# An Antibody Fv Against CutA, Variant by Variant

The target is CutA, a divalent-cation tolerance protein, here from a Planctomycetota bacterium. CutA proteins are small, widespread and best known for a link to metal tolerance in bacteria.

Target sequence: MSDSPHVDTESEVVLVLSTFSDLATAETCAKHLVEHSNAACVQIDGPIRSVYQWKGDIQTDEEFRLLVKTSPESLDECVTALKQHHPYELPEIVVLHAHASAAYASWVTEQTSGRK

The binder is an antibody Fv, a heavy-chain and a light-chain variable domain. Residues are numbered sequentially along each chain as shown, not by an antibody scheme.

Starting design: VH: EVQLQQSGAELVRAGSSVKMSCKASGYTYSSQFINWVKQRPGQGLEWIGYIYTSNGKTKYNEKFKGKTTLTVDKSSSTAYMQLRSLTSEDSAVYFCARTLDSRFTGAFAYWGQGTTLTVSS VL: DIQMTQTTSSLSASLGDRVTISCRASQDISKHLNWYQQKPDGTVKLLIYYASSLFSGVPSRFSGSGSGTDYSLTISNLEQEDIATYFCQQSLSSTDTFGGGTKLEIK

A model of the two together, with the target as the first chain:
Amino acid sequence: MSDSPHVDTESEVVLVLSTFSDLATAETCAKHLVEHSNAACVQIDGPIRSVYQWKGDIQTDEEFRLLVKTSPESLDECVTALKQHHPYELPEIVVLHAHASAAYASWVTEQTSGRK
Amino acid sequence: EVQLQQSGAELVRAGSSVKMSCKASGYTYSSQFINWVKQRPGQGLEWIGYIYTSNGKTKYNEKFKGKTTLTVDKSSSTAYMQLRSLTSEDSAVYFCARTLDSRFTGAFAYWGQGTTLTVSS
Amino acid sequence: DIQMTQTTSSLSASLGDRVTISCRASQDISKHLNWYQQKPDGTVKLLIYYASSLFSGVPSRFSGSGSGTDYSLTISNLEQEDIATYFCQQSLSSTDTFGGGTKLEIK
Repeated sequence: MSDSPHVDTESEVVLVLSTFSDLATAETCAKHLVEHSNAACVQIDGPIRSVYQWKGDIQTDEEFRLLVKTSPESLDECVTALKQHHPYELPEIVVLHAHASAAYASWVTEQTSGRK
Repeated sequence: EVQLQQSGAELVRAGSSVKMSCKASGYTYSSQFINWVKQRPGQGLEWIGYIYTSNGKTKYNEKFKGKTTLTVDKSSSTAYMQLRSLTSEDSAVYFCARTLDSRFTGAFAYWGQGTTLTVSS
Repeated sequence: DIQMTQTTSSLSASLGDRVTISCRASQDISKHLNWYQQKPDGTVKLLIYYASSLFSGVPSRFSGSGSGTDYSLTISNLEQEDIATYFCQQSLSSTDTFGGGTKLEIK
């Protein structure tokens, strides 16, 4: 009669990862997403070192990473807003679907329901 | 709307140097790759090099090493190209162009209007 | 350096025509191929990036295709404003190179 009781498989949050070239634009975008209920929370990490090959050379840049917490229901609107407020014409946007604790997932859903 | 505004036409003597400018304006929030392109009358486009405005890193087409120096004034969002030891072969229109901000592609998304250089003997 | 070849240097067509401009790279450029339009006044604008992606604000009558070494730009339903010279460019390598251009004229 005993199951694994930790994370409910129907308690879903969505993580959206993106990167910015400077902190000021990252903060502006993060505030917009939260203020308009596109995200419950946006964490800004950085500065980070981004290493990649571009045009035959290894490039190293300083960037700032956004970790956006949103609901499955608000994902499309969140990505649309992120693109609109991103300074890159073709920003990196990576979406991860995750299970979370029920209380946390409920809070994320509440914050992104448009009832602020 | 990103715009690149280039300095005006130049008429200079052979053997001298010239420095032209490319100023980014409008709503740009990021460090940029600013490219320079040469076009002789009635001819195609030839890439000279780029400068990354964040740190001043440059890359040159080998054909233009020794002829060209690229610099940037980050505080004014202005890139500069200096050409030295000018000859009639340097008479051309010179464009600056900003690379599309996408770690994915190196397309030149926005172009300045061009600076015409005429080298007289 | 990767050499870019546009074998057709000049092309005449009528209004409403479908026009195709070809570009060939000397080696595989993995769709890192861009198309530019230069108007008679000298103004240059990006049309297509990454072989087939339409840049913002470019009319949908422009399209790009190709892979490997062979690429093309297609203009459907040719209009008067499409009088220009069209350049391809590879942006795969550290040295950017352009095709020689194809000048498009309206009969």

The site on the target combines a strand region (Y52, W54, D57, Q59, D61, E62, E63) with two loop stretches, one around S21 and D22, the other running from P87 to L90. It offers aromatic surface, a run of acidic side chains and one nearby lysine, K55.

In the starting model, heavy-chain F33, Y50 and T99 rested against target W54. Heavy-chain K59 formed a salt bridge with D57, and R98 formed one with E89. Heavy-chain L100 lay on E89 and L90, while light-chain D96 paired with K55. The structures are models, and whether each change helped, hurt or did nothing was also computed, not measured.

Each variant below is compared with the parent, meaning the best design up to that point.

## CDR-H3 at Y88 and Y52

The first variant was heavy-chain D101Q + light-chain L92Y. Heavy-chain D101 sat in CDR-H3 against target Y88, with backbone hydrogen bonds to E89 and L90 and its negative charge close to that of E89. Light-chain L92, in CDR-L3, only brushed K55 and G56. Carrying both replacements, the binder was predicted to attach to the target with equal firmness, so the parent stayed. Q101 kept the Y88 contact and the backbone bonds, Y92 touched the target as lightly as L92 had, and heavy-chain Y29 lost its contact with P87. Removing the negative charge apparently brought little by itself.

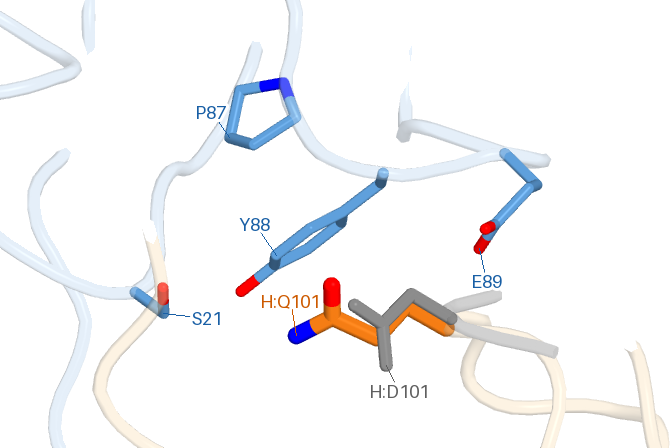
Heavy-chain D101Q near target residues S21, P87, Y88 and E89, with the old side chain in gray, the new one in orange and the target's residues in blue. Each close-up shows one of several predicted models, with close polar atoms joined by dashes; the text counts only contacts that most of the models share.

Next came heavy-chain R103K. R103, also in CDR-H3, lay on target Y52, made salt bridges with D61 and E63, and hydrogen-bonded to Y88. Once the replacement was made, the interaction was predicted to be preserved as in the parent, which was kept. K103 still met Y52 and E63 but gave up D61 and Y88. Keeping the positive charge beside E63 may have been enough to hold the balance.

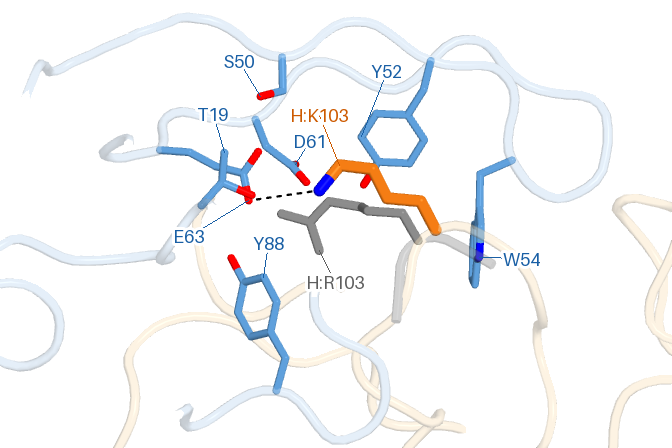
Heavy-chain R103K near target residues T19, S50, Y52, W54, D61, E63 and Y88.

A broader variant joined four heavy-chain replacements: S30Q + T99Y + R103H + Y110N. In the parent, S30 grazed target S21 and D22, T99 rested on W54, R103 made the contacts just described, and Y110 grazed E89. Carrying these replacements, the binder was modelled to bind like the parent, and none was carried forward. H103 kept only Y52, and D101 lost its backbone bond with L90. In exchange, Q30 reached P87, Y99 covered W54 and K55, and light-chain S91 and S93 gained backbone hydrogen bonds to K55. These gains may have offset the lost salt bridges, though the four effects cannot be separated.

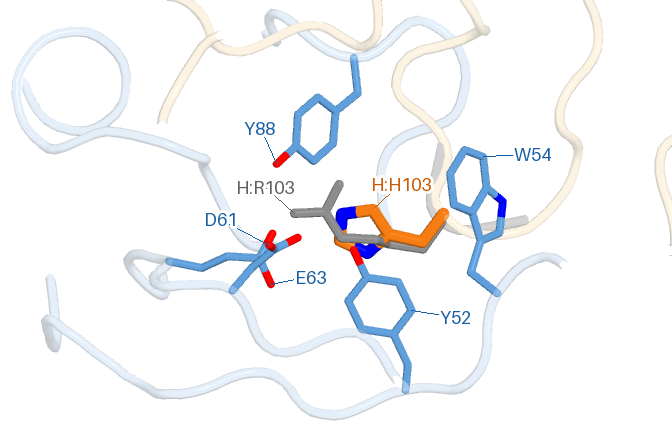
Heavy-chain R103H near target residues Y52, W54, D61, E63 and Y88.

Heavy-chain D101Y returned to the residue facing Y88 and E89, this time with an aromatic side chain. Under D101Y, predicted affinity for the target held steady, and the parent stayed in place. Y101 stacked up contact with Y88, hydrogen-bonded to it, and kept backbone bonds to E89 and L90. Meanwhile heavy-chain R103 lost its salt bridge with D61 and its hydrogen bond to Y88, which may have cancelled the gain.

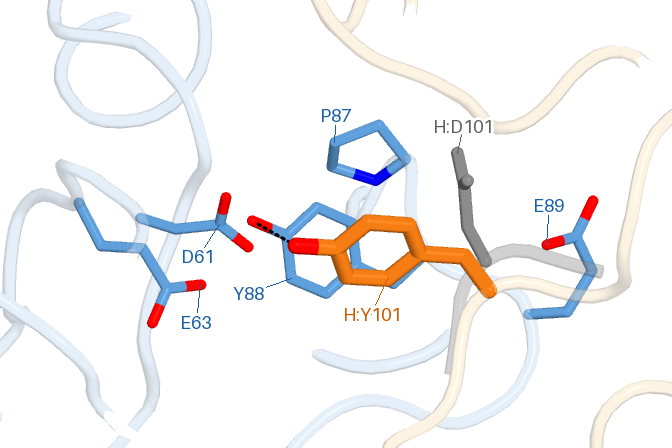
Heavy-chain D101Y near target residues D61, E63, P87, Y88 and E89.

## CDR-H1 at W54, and CDR-H3 again

Heavy-chain F33Y + Y110I paired a CDR-H1 position with one in CDR-H3. F33 rested on target W54, and Y110 only grazed E89. The pair likely left complex formation unaffected, by prediction, and the parent was retained. Y33 still covered W54 and added contact and a hydrogen bond with Q59, while I110 had no lasting contact with the target. Light-chain S94 lost its backbone bond with K55. An aromatic ring survived at position 33, which plausibly kept the W54 contact sound.

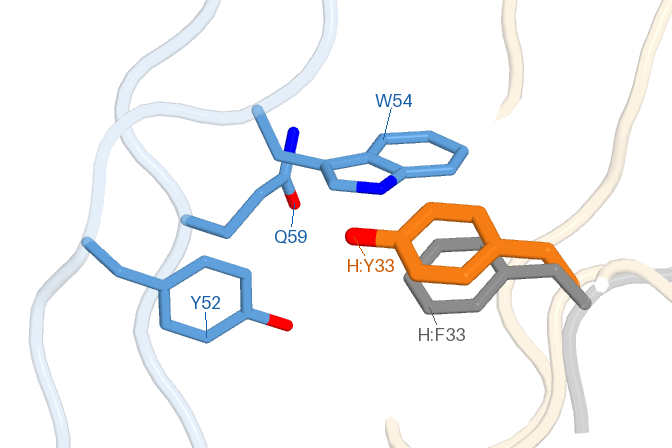
Heavy-chain F33Y near target residues Y52, W54 and Q59.

The following variant was heavy-chain D101N + light-chain S91D. D101 had its usual place by Y88 and E89, and light-chain S91 brushed K55. Carrying the two replacements, the binder was expected to hold the target as firmly as the parent, no more and no less, so neither was adopted. N101 reproduced the contacts of D101 without the charge, D91 still only brushed K55, and heavy-chain Y29 again lost P87. As with glutamine, a neutral side chain at 101 was merely tolerated.

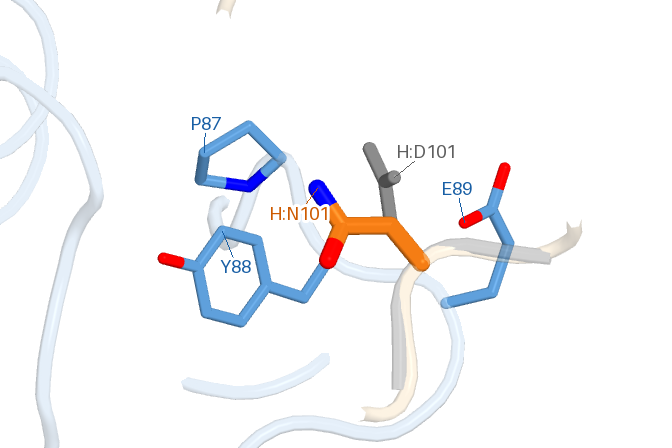
Heavy-chain D101N near target residues P87, Y88 and E89.

Heavy-chain D101K then reversed the charge at the same position, beside target E89. Once it was made, the interaction with the target was predicted to be strengthened, and D101K became part of the new parent. K101 still lay against Y88 and kept backbone bonds to E89 and L90, although heavy-chain R103 lost its hydrogen bond to Y88. The likely reason is charge: lysine places a positive group in an acidic neighborhood, whereas Q, N and Y only removed a negative one.

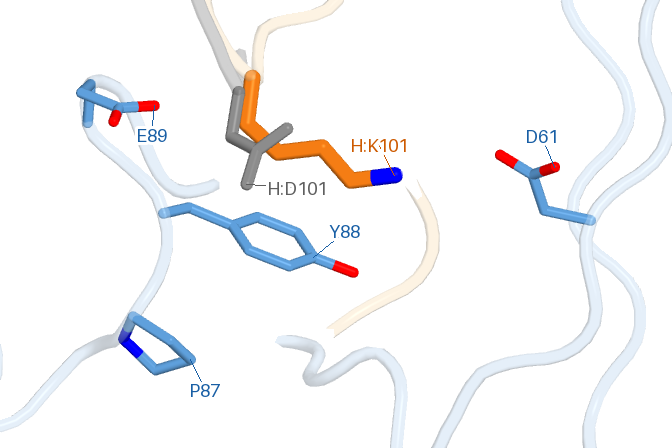
Heavy-chain D101K near target residues D61, P87, Y88 and E89.

Heavy-chain R103K was tried again, now beside K101. In this parent, R103 lay on target Y52 and made a salt bridge with E63. Carrying R103K, the binder was predicted to bind better than the parent, and the replacement was carried forward. K103 kept both contacts, while heavy-chain Y52 lost its contact with D61. Nothing in these contacts explains the gain. The setting had changed, though: this time the arginine had no Y88 hydrogen bond to lose.

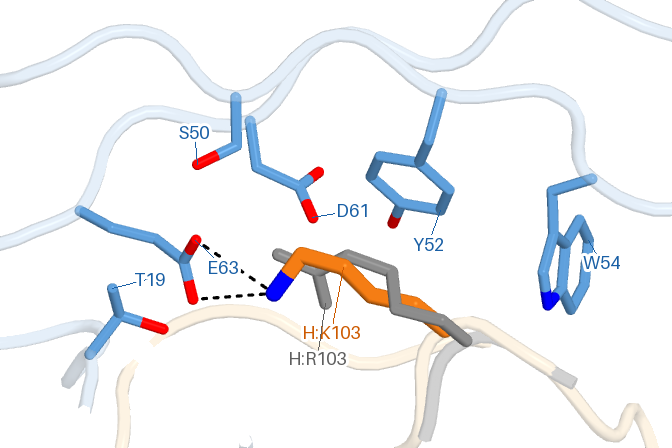
Heavy-chain R103K, now beside K101, near target residues T19, S50, Y52, W54, D61 and E63.

## CDR-H1 and CDR-H2 along the S21 loop and the acidic strand

Heavy-chain Y29D + light-chain S93V came next. Y29, in CDR-H1, lay on target P87 and Y88, and light-chain S93 brushed K55. Under this pair, predicted affinity for the target went up, and both replacements were kept. D29 hydrogen-bonded to S21 and still touched Y88, despite sitting near the negative D22. V93 settled against K55, and heavy-chain K57 and K101 gained hydrogen bonds to Q59 and S21. A small polar side chain may suit S21 better than a large ring, but the light-chain change could also have contributed.

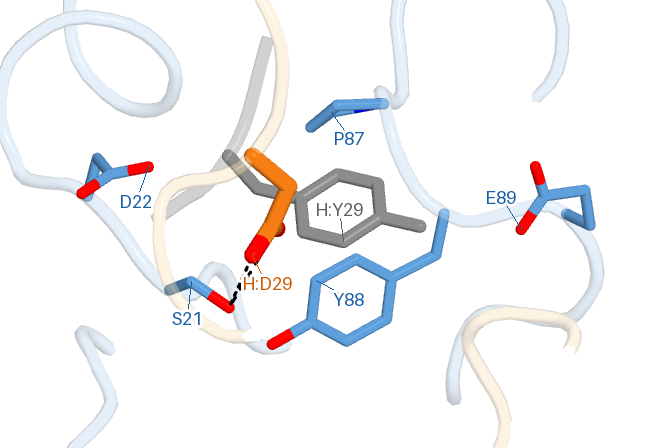
Heavy-chain Y29D near target residues S21, D22, P87, Y88 and E89.

Another four-part variant followed: heavy-chain S31K + Y52K + S102G with light-chain L92Y. In the parent, S31 grazed target S21, Y52 hydrogen-bonded to D61, S102 lay on L90, and light-chain L92 brushed K55 and G56. Together these replacements likely favored complex formation, according to the prediction, and all four were carried forward. K31 hydrogen-bonded to the backbone of S21 and E62 and formed a salt bridge with E62. K52 hydrogen-bonded to Q59 and formed a salt bridge with D61. G102 touched the target only lightly, as did Y92. Heavy-chain T105 gained a backbone bond to W54, while K57, K101 and light-chain V93 lost the contacts gained a step earlier. Two new lysines facing acids are the plainest explanation, though credit belongs to the set.

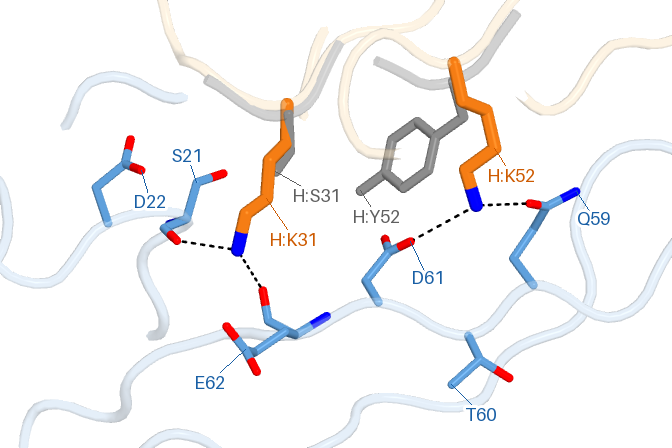
Heavy-chain Y52K and S31K near target residues S21, D22, Q59, T60, D61 and E62.

Heavy-chain D29Y + K31R revisited CDR-H1, where D29 held target S21 and Y88, and K31 held S21 and E62. Carrying this pair, the binder was predicted to attach to the target less firmly, so the parent kept D29 and K31. Y29 went back to P87 and lost the S21 hydrogen bond. R31 retained its salt bridge with E62 and its bonds to the backbone of S21 and E62, and heavy-chain K52 added one to the backbone of T60. Since R31 preserved so much, the loss of D29 is the likelier cause, but the pair does not prove it.

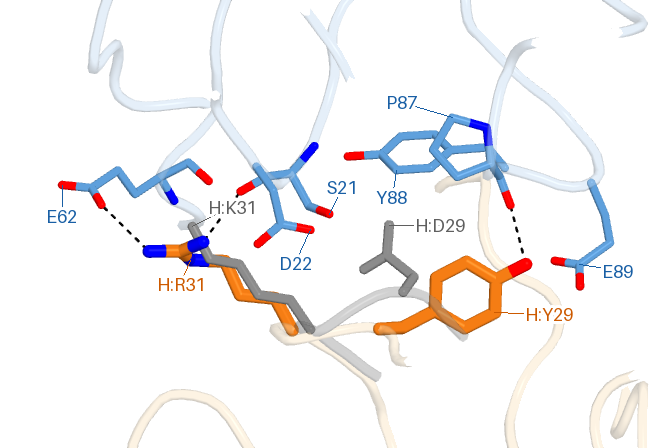
Heavy-chain K31R and D29Y near target residues S21, D22, E62, P87, Y88 and E89.

## Hydrophobic and aromatic contacts at L90 and W54

Heavy-chain F104I + F108L replaced two CDR-H3 phenylalanines. F104 lay on target L90, and F108 had no lasting contact with the target. Once both were made, the interaction was predicted to be strengthened, and both entered the parent. I104 still covered L90, and L108 remained without a lasting contact. The contacts therefore do not account for the gain, beyond showing that an aliphatic side chain can serve against L90.

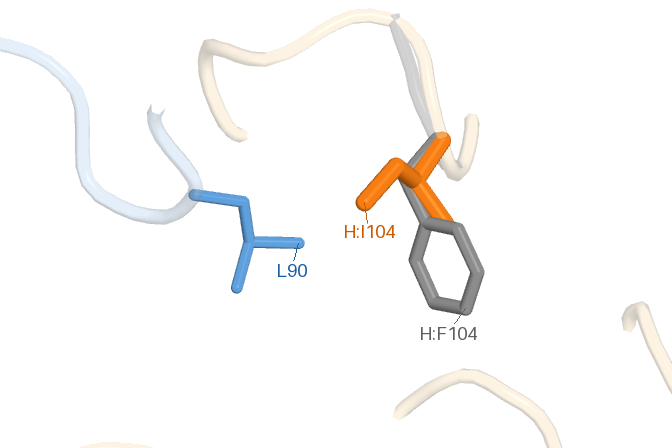
Heavy-chain F104I near target residue L90.

Heavy-chain F33N + Y50L altered two residues facing W54. F33 rested on target W54 and Q59, while Y50, in CDR-H2, covered W54 and hydrogen-bonded to Q59. Carrying the pair, the binder was predicted to bind worse than the parent, which was left unchanged. N33 only skimmed W54, L50 kept W54 but lost Q59, and heavy-chain K52 lost its salt bridge with D61. The shared loss of aromatic surface against W54 probably mattered.

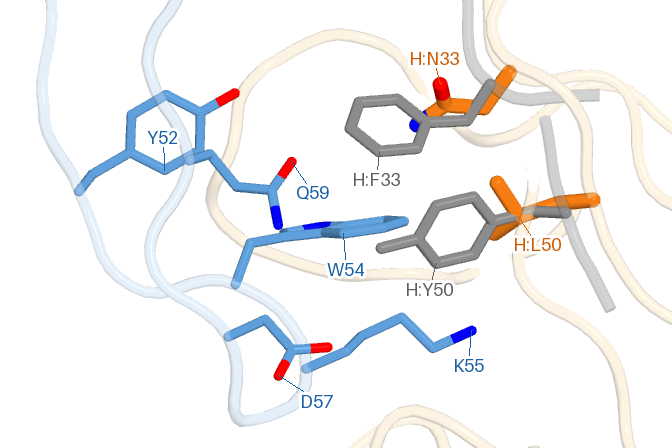
Heavy-chain Y50L and F33N near target residues Y52, W54, K55, D57 and Q59.

Heavy-chain L100Y + K103R changed two CDR-H3 residues. L100 lay on target E89 and L90, and K103 lay on Y52 with a salt bridge to E63. Under this pair, predicted affinity for the target went down sharply, and the parent stood. Y100 kept E89 but lost L90. R103 kept its earlier contacts and added a backbone bond to W54 and a hydrogen bond to Y88, and heavy-chain T105 gained bonds to E89. Heavy-chain S30 lost its bonds to D22, and Y50 lost Q59. Losing the leucine's hydrophobic contact with L90 may be part of the reason, but the contacts do not explain so large a drop.

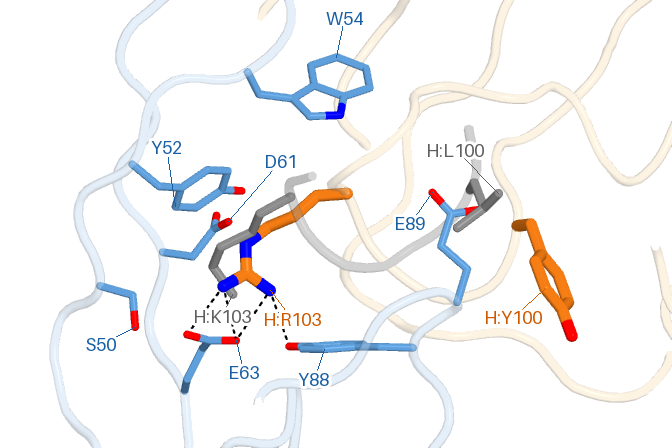
Heavy-chain K103R and L100Y near target residues S50, Y52, W54, D61, E63, Y88 and E89.

## The final complex

The best design overall was the parent carrying F104I + F108L on top of the earlier accepted replacements. It was predicted to bind far better than the starting design.

Final design: VH: EVQLQQSGAELVRAGSSVKMSCKASGYTDSKQFINWVKQRPGQGLEWIGYIKTSNGKTKYNEKFKGKTTLTVDKSSSTAYMQLRSLTSEDSAVYFCARTLKGKITGALAYWGQGTTLTVSS VL: DIQMTQTTSSLSASLGDRVTISCRASQDISKHLNWYQQKPDGTVKLLIYYASSLFSGVPSRFSGSGSGTDYSLTISNLEQEDIATYFCQQSYVSTDTFGGGTKLEIK

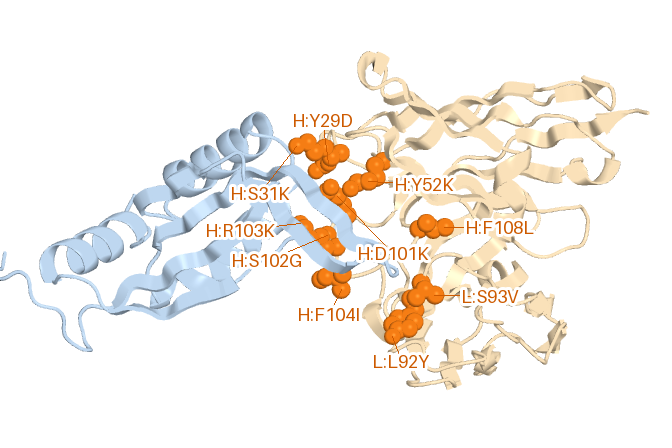
The whole final complex, with the target in pale blue, the binder in pale orange and the side chains that differ from the start as orange spheres.

## What this target wants from a binder

The predictions favor positive charge facing the target's acidic side chains. Lysine at heavy-chain 101, near E89, is the clearest case, because it was tested alone and outranked D, while Q, N and Y brought no gain in their variants. Lysine at 103 serves Y52 and E63, but its advantage over arginine appeared only once K101 was present. Lysines at 31 and 52 reach E62 and D61, with their benefit shared among four replacements.

The predictions also favor aromatic side chains at heavy-chain 33 and 50 to cover W54. Tyrosine was tolerated at 33, while N33 and L50 together were costly. Near L90, leucine at 100 and isoleucine at 104 look suitable. At position 29, a small polar aspartate by S21 fared better than tyrosine both times, though always with a companion change. On the light chain, D96 pairs with K55 and was never varied, so its importance is untested.

What to avoid, on these predictions, is stripping the aromatic cover from W54, trading away leucine 100 together with K103, or judging a replacement by its contacts alone.